Designing a minibinder against TsaB

The target is bacterial TsaB, the tRNA (adenosine(37)-N6)-threonylcarbamoyltransferase complex dimerization subunit type 1.

Target sequence: MRNRWPLILAINTTAGPFGLALLEKNGSVRAEIFASQGKGHYGALMPAVGFLISSCGATPSEIEAVAVATGPGSFTGLRIGLSTAKGFSHALNVPVIGIPSLEAMALQCSCTELPLVALIDSRRGEFFACCFMPGTGGRYVRKSEDLCLRAEDMGDLFKEKSLIIGNNFSAQWPIIREALGEKALCAPIHLWKTDAASLGIPALERLANEQYDDPDFISPLYFRPPDIRAPHPA

Starting binder sequence: PSELKKLFIEMVNDLEEFIALPPAYQEVGGDKLQYFKDIANDPDVSLETIDYEIDVLKLTIVKGFIKYEDSK

This is the structural model for those sequences.
């Protein structure tokens, strides 16, 4: 059986130098790379795209859409990912599809019977957060807006045992466990990242419905979610 | 400090290194490098200009990338 499906380039630079994936329109992952903290820098992004395309026996001109994580997250990371996605969209004359970063993170988890809270670093002791509920079809669906809050304030966000997934396990999990105790259940540690392949399903749905973003006006979702006031310090 | 300007300066350095790569890449970047360097070195350039030029610079790199990779 010969596979001639168009390729989707997915870019997720929410929380690190890059996450990249090449996806078929049926949702299959042809190749993917994730790099978190460390020696990676944004100059390696284009060579990594080249490696993915070459490893698939494809060319850049076979890319027929670009999916990109829009945040919230790292200012520099999001800006680079977005400019790269816009560059491909303009150069290849293909649609671009922006996917909220916390939604993509939730889709990294297999759906359970428990609610899911997805977290991305914001600043000193704060997190961008969103709550998700089990939906039909075995997928997590959004139940809240994107919020920016401290761990101690997250009890108001969810009232029951919830699965927690973040982007930096060693930095985040101890804080969350201390603040929420038995209500916080840890998602598998290997899922604590900002994966590019997870952009695929929502991007394909938007493509099927012809719900593209305008590459000239797509911009990152920087911070300033609805303001949740923290208790005054003691 | 302007995170956007720091990012743009880093991207100009990436373009300079990109031009030094295989000759196919040099077709795209040669005369455009000085343009971006002048913007990066201008202390009075607005953040709005930097924001726009980030996209222009990345498009320049992507076009060179496509040309090179399609020729392999």
């Amino acid at each position: 059986m010969r596979n001639r499906w168009p390729l989707i380039l997915a870019i997720n630079t929410t929380a690190g130098p890059f996450g990249l994936a090449l996806l078929e329109k049926n949702g299959s992952v042809r190749a993917e790379i994730f790099a978190s903290q460390g020696k990676g820098h944004y100059g390696a992004l284009m060579p990594a795209v080249g490696f993915l395309i070459s490893s698939c026996g494809a060319t850049p001109s076979e890319i027929e859409a670009v999916a990109v994580a829009t945040g919230p997250g790292s200012f520099t990371g999001l800006r680079i990912g977005l400019s790269t996605a816009k560059g491909f969209s303009h150069a290849l004359n293909v649609p671009v599809i922006g996917i909220p970063s916390l939604e993509a993170m939730a889709l990294q988890c297999s759906c359970t019977e428990l609610p899911l809270v997805a977290l991305i670093d914001s600043r000193r002791g704060e997190f961008f957060a969103c709550c998700f509920m089990p939906g039909t079809g075995g997928r997590y669906v959004r139940k809240s807006e994107d919020l920016c809050l401290r761990a101690e304030d997250m009890g108001d966000l969810f009232k029951e045992k919830s699965l927690i997934i973040g982007n930096n396990f060693s930095a985040q999990w101890p804080i969350i466990r201390e603040a929420l105790g038995e209500k916080a259940l840890c998602a598998p540690i290997h899922l604590w990242k900002t994966d590019a392949a997870s952009l695929g399903i929502p991007a394909l749905e938007r493509l099927a419905n012809e719900q593209y973003d305008d590459p000239d006006f797509i911009s990152p979702l920087y911070f300033r979610p609805p303001d949740i006031r923290a208790p005054h310090p003691a | 400090p302007s995170e956007l300007k720091k990012l743009f300066i880093e991207m100009v350095n990436d373009l300079e290194e990109f031009i030094a790569l295989p000759p196919a890449y040099q077709e795209v970047g040669g005369d455009k490098l000085q343009y971006f360097k002048d913007i990066a070195n201008d202390p009075d350039v607005s953040l709005e200009t930097i924001d726009y030029e980030i996209d222009v610079l990345k498009l320049t790199i992507v076009k060179g990338f496509i040309k090179y990779e399609d020729s392999k």

All structures and binding changes described here are computed predictions, not experimental observations.

Round 1. The Phe65Tyr, Ile66Ser and Asp70Glu variant, modelled with the target, is seemingly a far weaker binder than the starting design, our first incumbent. In the incumbent, Phe65 on helix 3 lies against target Met46, Val49, Gly50, Ile53, Pro60 and Phe88. Ile66 meets target Pro60, Phe88 and Leu92, and Asp70 hydrogen-bonds to target Ser61. The variant cannot be placed reliably. Added polarity probably suits this hydrophobic patch poorly, but no single substitution can be blamed.

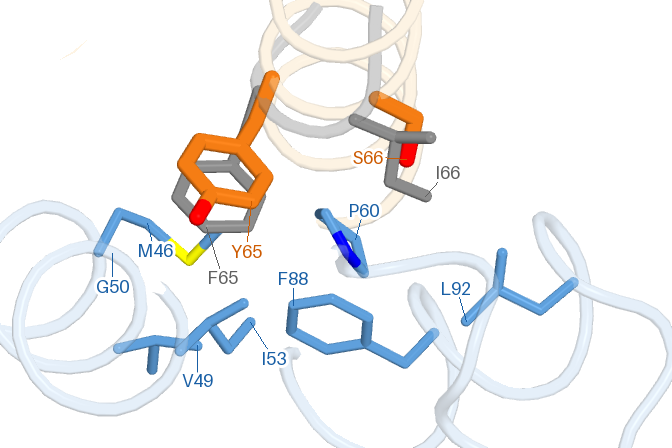
Phe65Tyr and Ile66Ser overlaid on the earlier pose, with old side chains gray, new ones orange and target residues, including Met46, Phe88 and Leu92, blue. Each close-up shows one of several predicted models, with close polar atoms joined by dashes; the description keeps to bonds found in a majority of the models.

Round 2. With Asp70Leu in place, the binder appears to match the incumbent in predicted binding. The hydrogen bond to target Ser61 disappears, and leucine only grazes target Thr59, Pro60 and Ser61. That bond seems to be worth little, as is common where water can replace a partner. The starting design stays.

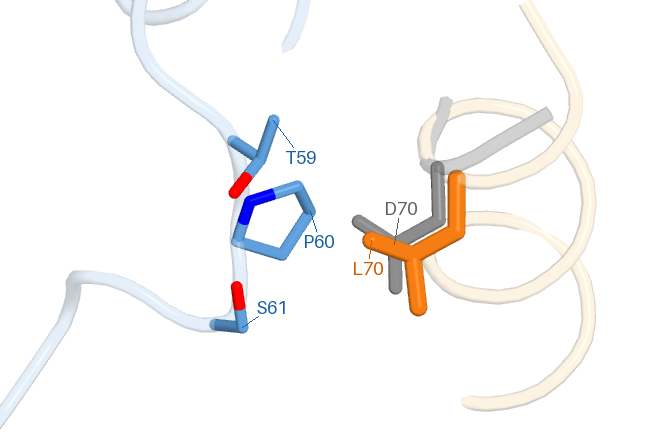
Asp70Leu beside target Thr59, Pro60 and Ser61.

Round 3. With Asp70Asn in place, the modelled binder performs about as well as the incumbent. Asparagine, similar in shape but uncharged, just brushes target Thr59 and Pro60, while binder Lys72 gains a hydrogen bond to target Ser54. Position 70 again seems not to need its charge, and the substitution is not kept.

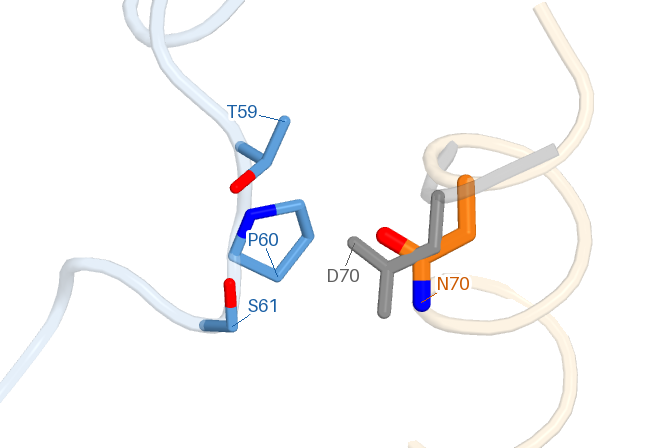
Asp70Asn beside target Thr59, Pro60 and Ser61.

Round 4. Following Leu7Phe, Asp55Leu and Ile61Met, predicted affinity falls far below the incumbent's. Phe7 retains contact with target Thr76, Arg79 and Ile80, Met61 settles against target Met46, and binder Lys58 gains a hydrogen bond to target Thr84. However, Leu55 cannot form aspartate's salt bridges to target Arg79 and Lys86. Arg79 also loses its backbone hydrogen bond with binder Asp51 and its packing with binder Ile54. Lost charge pairing is a plausible cause, though the other substitutions may contribute.

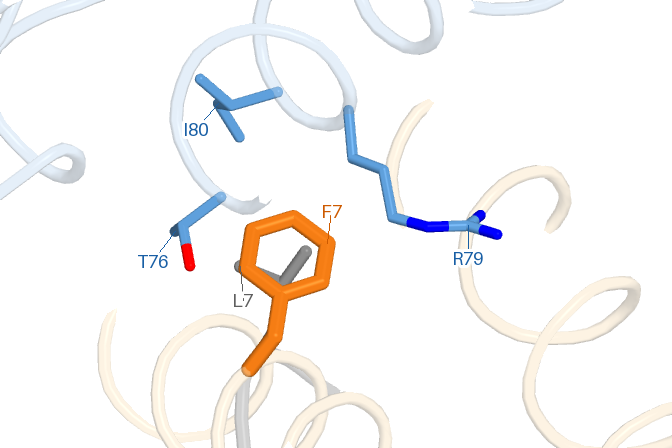
Leu7Phe with target Thr76, Arg79 and Ile80.

Round 5. With Phe65Ser, the binder is expected to hold the target far less avidly than the incumbent does. No dependable bound arrangement emerges. This substitution isolates position 65: small, polar serine cannot cover the surface that the ring spans, from target Met46 to Phe88. We can infer that Phe65 is a hydrophobic anchor.

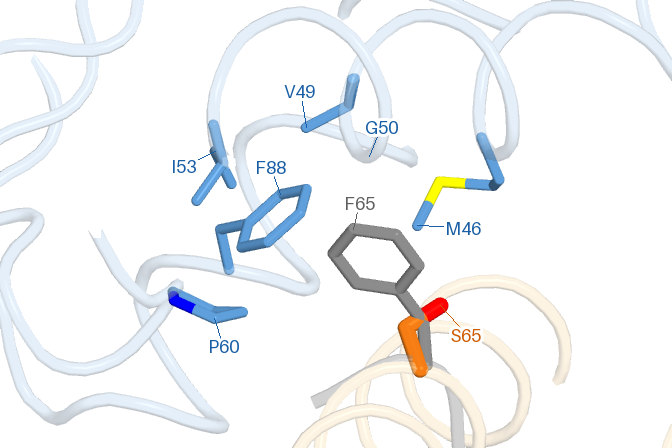
Phe65Ser overlaid on the earlier pose, with target Met46, Val49, Gly50, Ile53, Pro60 and Phe88.

Round 6. Leu7Asn makes predicted binding weaker. Leu7, on helix 1, rests against target Thr76, Arg79 and Ile80, whereas asparagine scarcely reaches Thr76. The binder shifts, and its Glu3 leaves target Phe75. New hydrogen bonds, from binder Asp51 to target Tyr222 and binder Lys72 to target Ser54, apparently cannot repay the lost nonpolar packing.

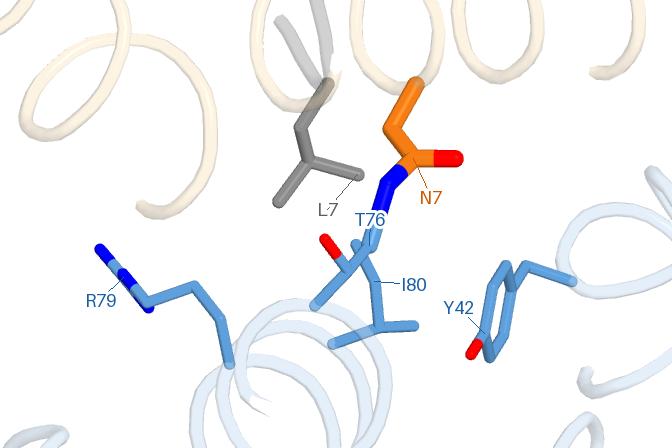
Leu7Asn with target Tyr42, Thr76, Arg79 and Ile80.

Round 7. The Glu10Arg variant, modelled in the complex, seems no different from the incumbent as a binder. Glu10 has no persistent target contact in this design, and arginine only skims target Tyr42 and Thr76, while binder Met11 loses its packing against target Ile80. Reversing a charge probably matters little when neither side chain forms a salt bridge across the interface. Glu10 stays.

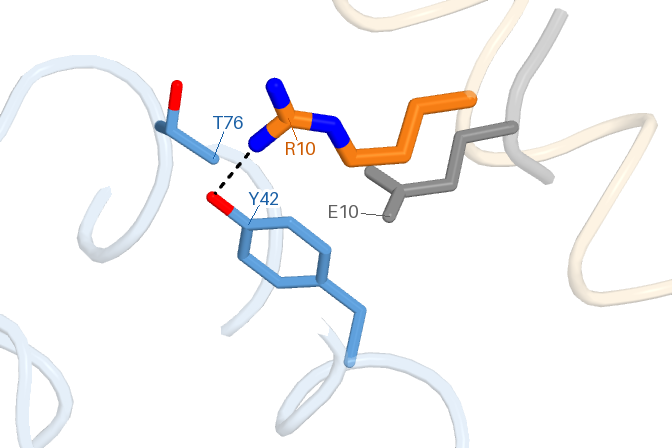
Glu10Arg near target Tyr42 and Thr76.

Round 8. With Leu7Arg, Glu10Ile and Leu59Lys in place, the binder appears to fall far short of the incumbent in the predictions. Its position on the target is uncertain, so only the old contacts can guide us. Leu7 lies on target Thr76, Arg79 and Ile80, and Leu59 on target Gly87 and Ala91. Burying charges there is likely to be costly, especially beside positive Arg79, but the effects cannot be separated.

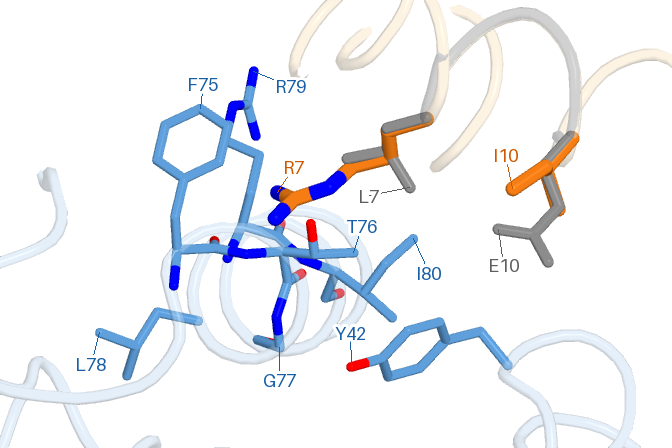
Leu7Arg and Glu10Ile overlaid on the earlier pose, with target Tyr42 and Phe75 through Ile80.

Round 9. With Asp14Asn, Phe18Tyr and Lys58Met in place, the binder outperforms the incumbent in computed binding, and all three are carried forward. Asn14 packs against target Gly43, which aspartate hardly reached. Phe18 had no lasting contact, but Tyr18 hydrogen-bonds to the backbone of target Gly43 and lies against Met46 and Pro47. Met58 keeps lysine's contacts with target Ser83 and Thr84 and adds Ile80. Further hydrogen bonds join binder Glu10 to the backbone of target Tyr42, and binder Asp55 and the Ile54 backbone to target Ser83. Removing a partly buried charge and adding a well-placed hydroxyl could both help, but credit belongs to the set.

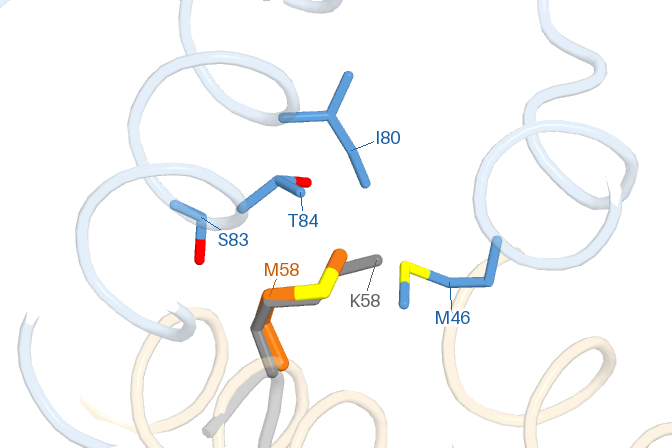
Lys58Met with target Met46, Ile80, Ser83 and Thr84.

Round 10. Following Asp51Ala, predicted affinity decreases relative to the new incumbent. Alanine preserves the backbone hydrogen bond to target Arg79 but gives up the salt bridge. Binder Ile54 also loses its contacts with target Arg79 and Ser83. The carboxylate may therefore both attract the arginine and hold it in place for neighbouring packing.

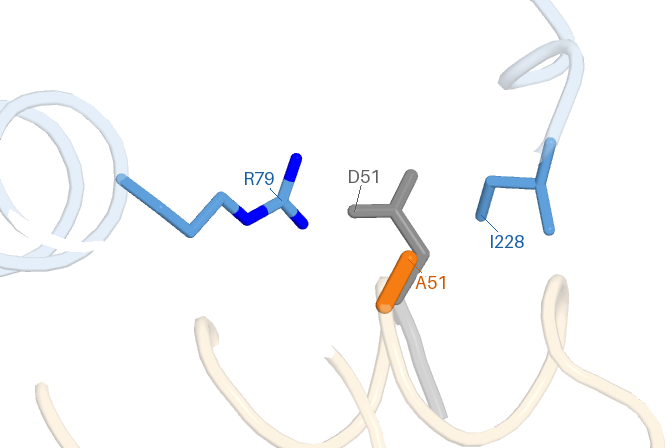
Asp51Ala with target Arg79 and Ile228.

Round 11. With Glu3Thr, Ile54Gly and Met58Ala, the design is predicted to bind far less avidly, and no trustworthy complex results. In the incumbent, Glu3 touches target Phe75 and pairs with Arg123, Ile54 leans on target Arg79, and Met58 covers target Ile80, Ser83 and Thr84. Shortening them together presumably strips away packing, and glycine may also destabilize helix 3.

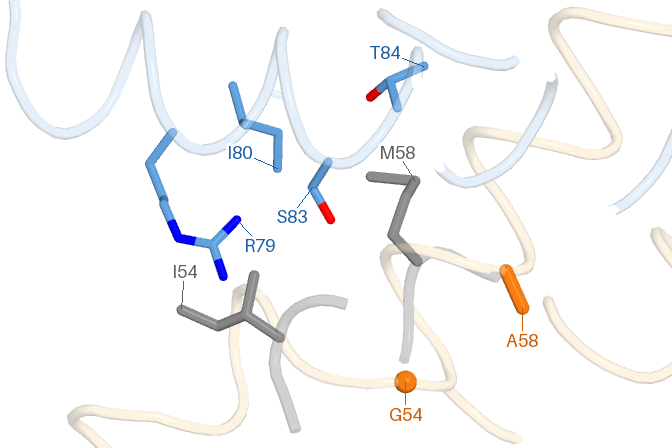
Met58Ala and Ile54Gly overlaid on the earlier pose, with target Arg79, Ile80, Ser83 and Thr84.

Round 12. Ile54Val makes essentially no difference to predicted binding. Valine keeps both the packing against target Arg79 and the backbone hydrogen bond to target Ser83. A slightly smaller branched, nonpolar side chain seems sufficient here, although the incumbent retains isoleucine.

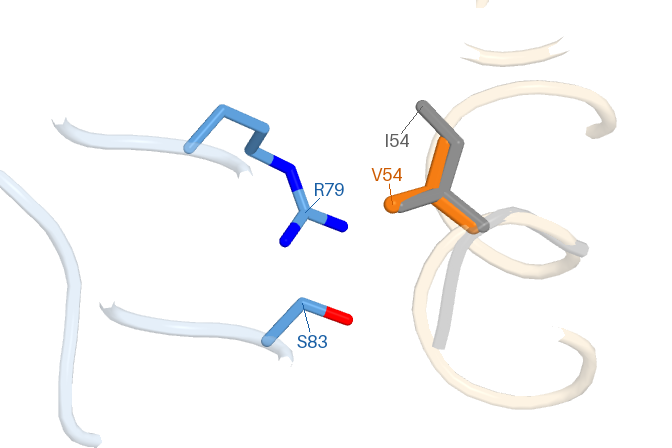
Ile54Val with target Arg79 and Ser83.

Round 13. The Met11Lys, Glu48Tyr and Lys72Gly variant, modelled with the target, is seemingly a much weaker binder. Lys11 keeps methionine's contact with target Ile80 and adds a hydrogen bond to the backbone of target Tyr42. Position 48 makes no stable contact either way. Hydrogen bonds from binder Lys72 to target Ser54 and from the binder's Ile54 backbone to target Ser83 disappear. A charge beside hydrophobic Ile80 may cost more than its new bond returns, but the contacts do not clearly explain so large a drop.

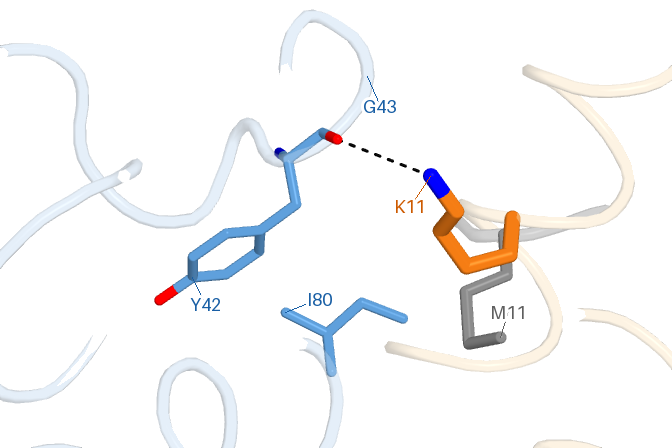
Met11Lys with target Tyr42, Gly43 and Ile80.

Round 14. With Leu47Trp, Ile54Asp and Asp55Glu in place, the modelled binder appears to trail the incumbent by a wide margin. It has no reliable placement. In the incumbent, Leu47 lacks a steady partner, Ile54 packs against target Arg79, and Asp55 engages target Arg79, Ser83 and Lys86. Aspartate at 54 removes nonpolar surface and crowds the binder's other acids, while the longer glutamate at 55 may misalign the salt bridges. Extra negative charge near a basic patch is no guarantee of improvement.

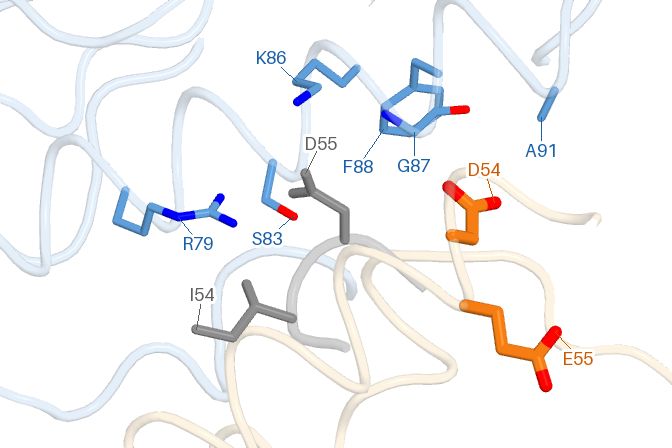
Asp55Glu and Ile54Asp overlaid on the earlier pose, with target residues including Arg79, Ser83 and Lys86.

Round 15. With Pro22Glu in place, the binder outperforms the incumbent in predicted binding and replaces it. Neither residue at this loop position makes sustained contact with the target, so the contacts do not explain the gain. Altered loop flexibility or overall charge is a possibility only.

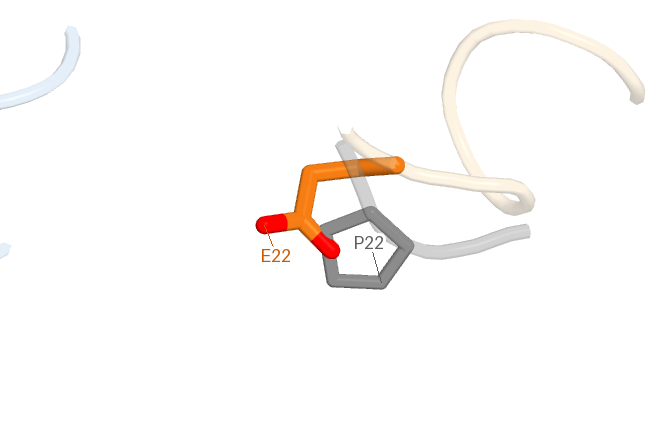
Pro22Glu, with no target residue near enough to be drawn.

Round 16. Following Asp55Trp, Phe65Val and Asp70Thr, computed affinity drops steeply from that of the new incumbent. Trp55 lies against target Lys86, Gly87 and His90 but forfeits the salt bridges to Arg79 and Lys86 and the hydrogen bond to Ser83. Val65 still reaches target Met46 and Phe88 but not Val49, Gly50 or Ile53. Position 70 remains marginal. The losses at 55 and 65 are the likelier causes, in unknown proportion.

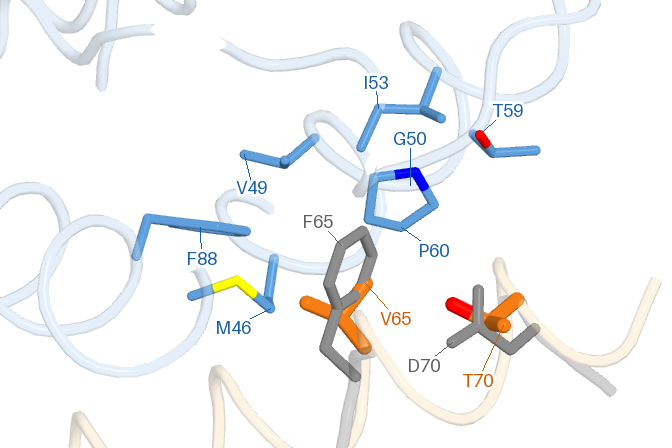
Phe65Val and Asp70Thr with target residues including Met46, Ile53, Pro60 and Phe88.

Round 17. With Leu7Phe alone, the binder is expected to bind less avidly than the incumbent. Leucine here contacts target Tyr42, Thr76, Arg79 and Ile80, while phenylalanine keeps only Thr76 and Ile80. Binder Asn14 and Tyr18 lose packing against target Gly43 and Met46 respectively, and binder Ile54 loses its backbone bond to target Ser83. The bulkier ring may nudge helix 1 out of position. Together with round 6, this suggests that position 7 needs both nonpolar character and a suitable size.

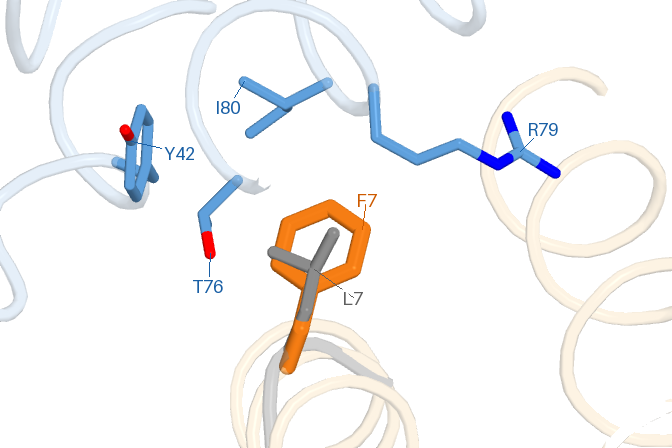
Leu7Phe with target Tyr42, Thr76, Arg79 and Ile80.

Round 18. Glu3Tyr leaves predicted binding about the same. Tyrosine maintains the contact with target Phe75, adds Thr76 and hydrogen-bonds to Arg123. Extra contacts near the end of a helix may be too exposed or mobile to add much, and the substitution is not kept.

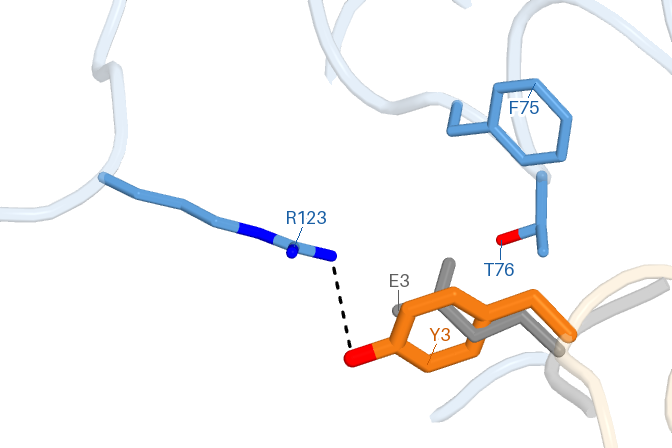
Glu3Tyr with target Phe75, Thr76 and Arg123.

The best design overall is the incumbent from round 15. It carries Asp14Asn, Phe18Tyr, Pro22Glu and Lys58Met, has a confidently modelled interface, and is predicted to bind far better than the starting design.

Final binder sequence: PSELKKLFIEMVNNLEEYIALEPAYQEVGGDKLQYFKDIANDPDVSLETIDYEIDVLMLTIVKGFIKYEDSK

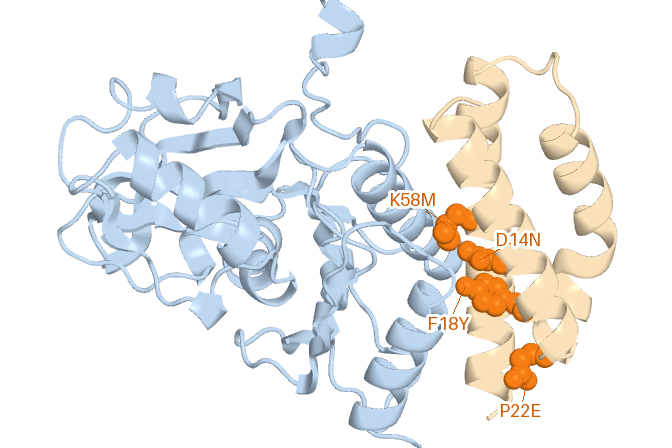
The whole final complex, with the target pale blue, the binder pale orange and side chains that differ from the start shown as orange spheres.

Against this target, the predictions favor a binder whose helix 3 combines hydrophobic packing with well-placed acids. Phenylalanine at 65 covers the target patch around Met46, Ile53 and Phe88, supported by binder Leu59, Ile61, Val62 and Ile66. Aspartate at 51 pairs with target Arg79, and aspartate at 55 with Arg79 and Lys86, though position 55 is only ever varied alongside others. Position 54 accepts isoleucine or valine.

On helix 1, the predictions favor leucine at 7, with Met11 beside it on target Ile80. Binder Asn14 and Tyr18, at the target's Gly43 loop, are favored as a set with Met58. Glutamate at binder position 22 helps for reasons the contacts do not reveal, while positions 3, 10 and 70 tolerate the single substitutions tried.

The predictions argue against a small polar residue at binder position 65, a polar or bulkier one at 7, and removal of the acid at 51. Less directly, the combined substitutions warn against replacing Asp55, stripping the side chains at 54 and 58, or putting charges at the packing positions 7, 11, 54 and 59.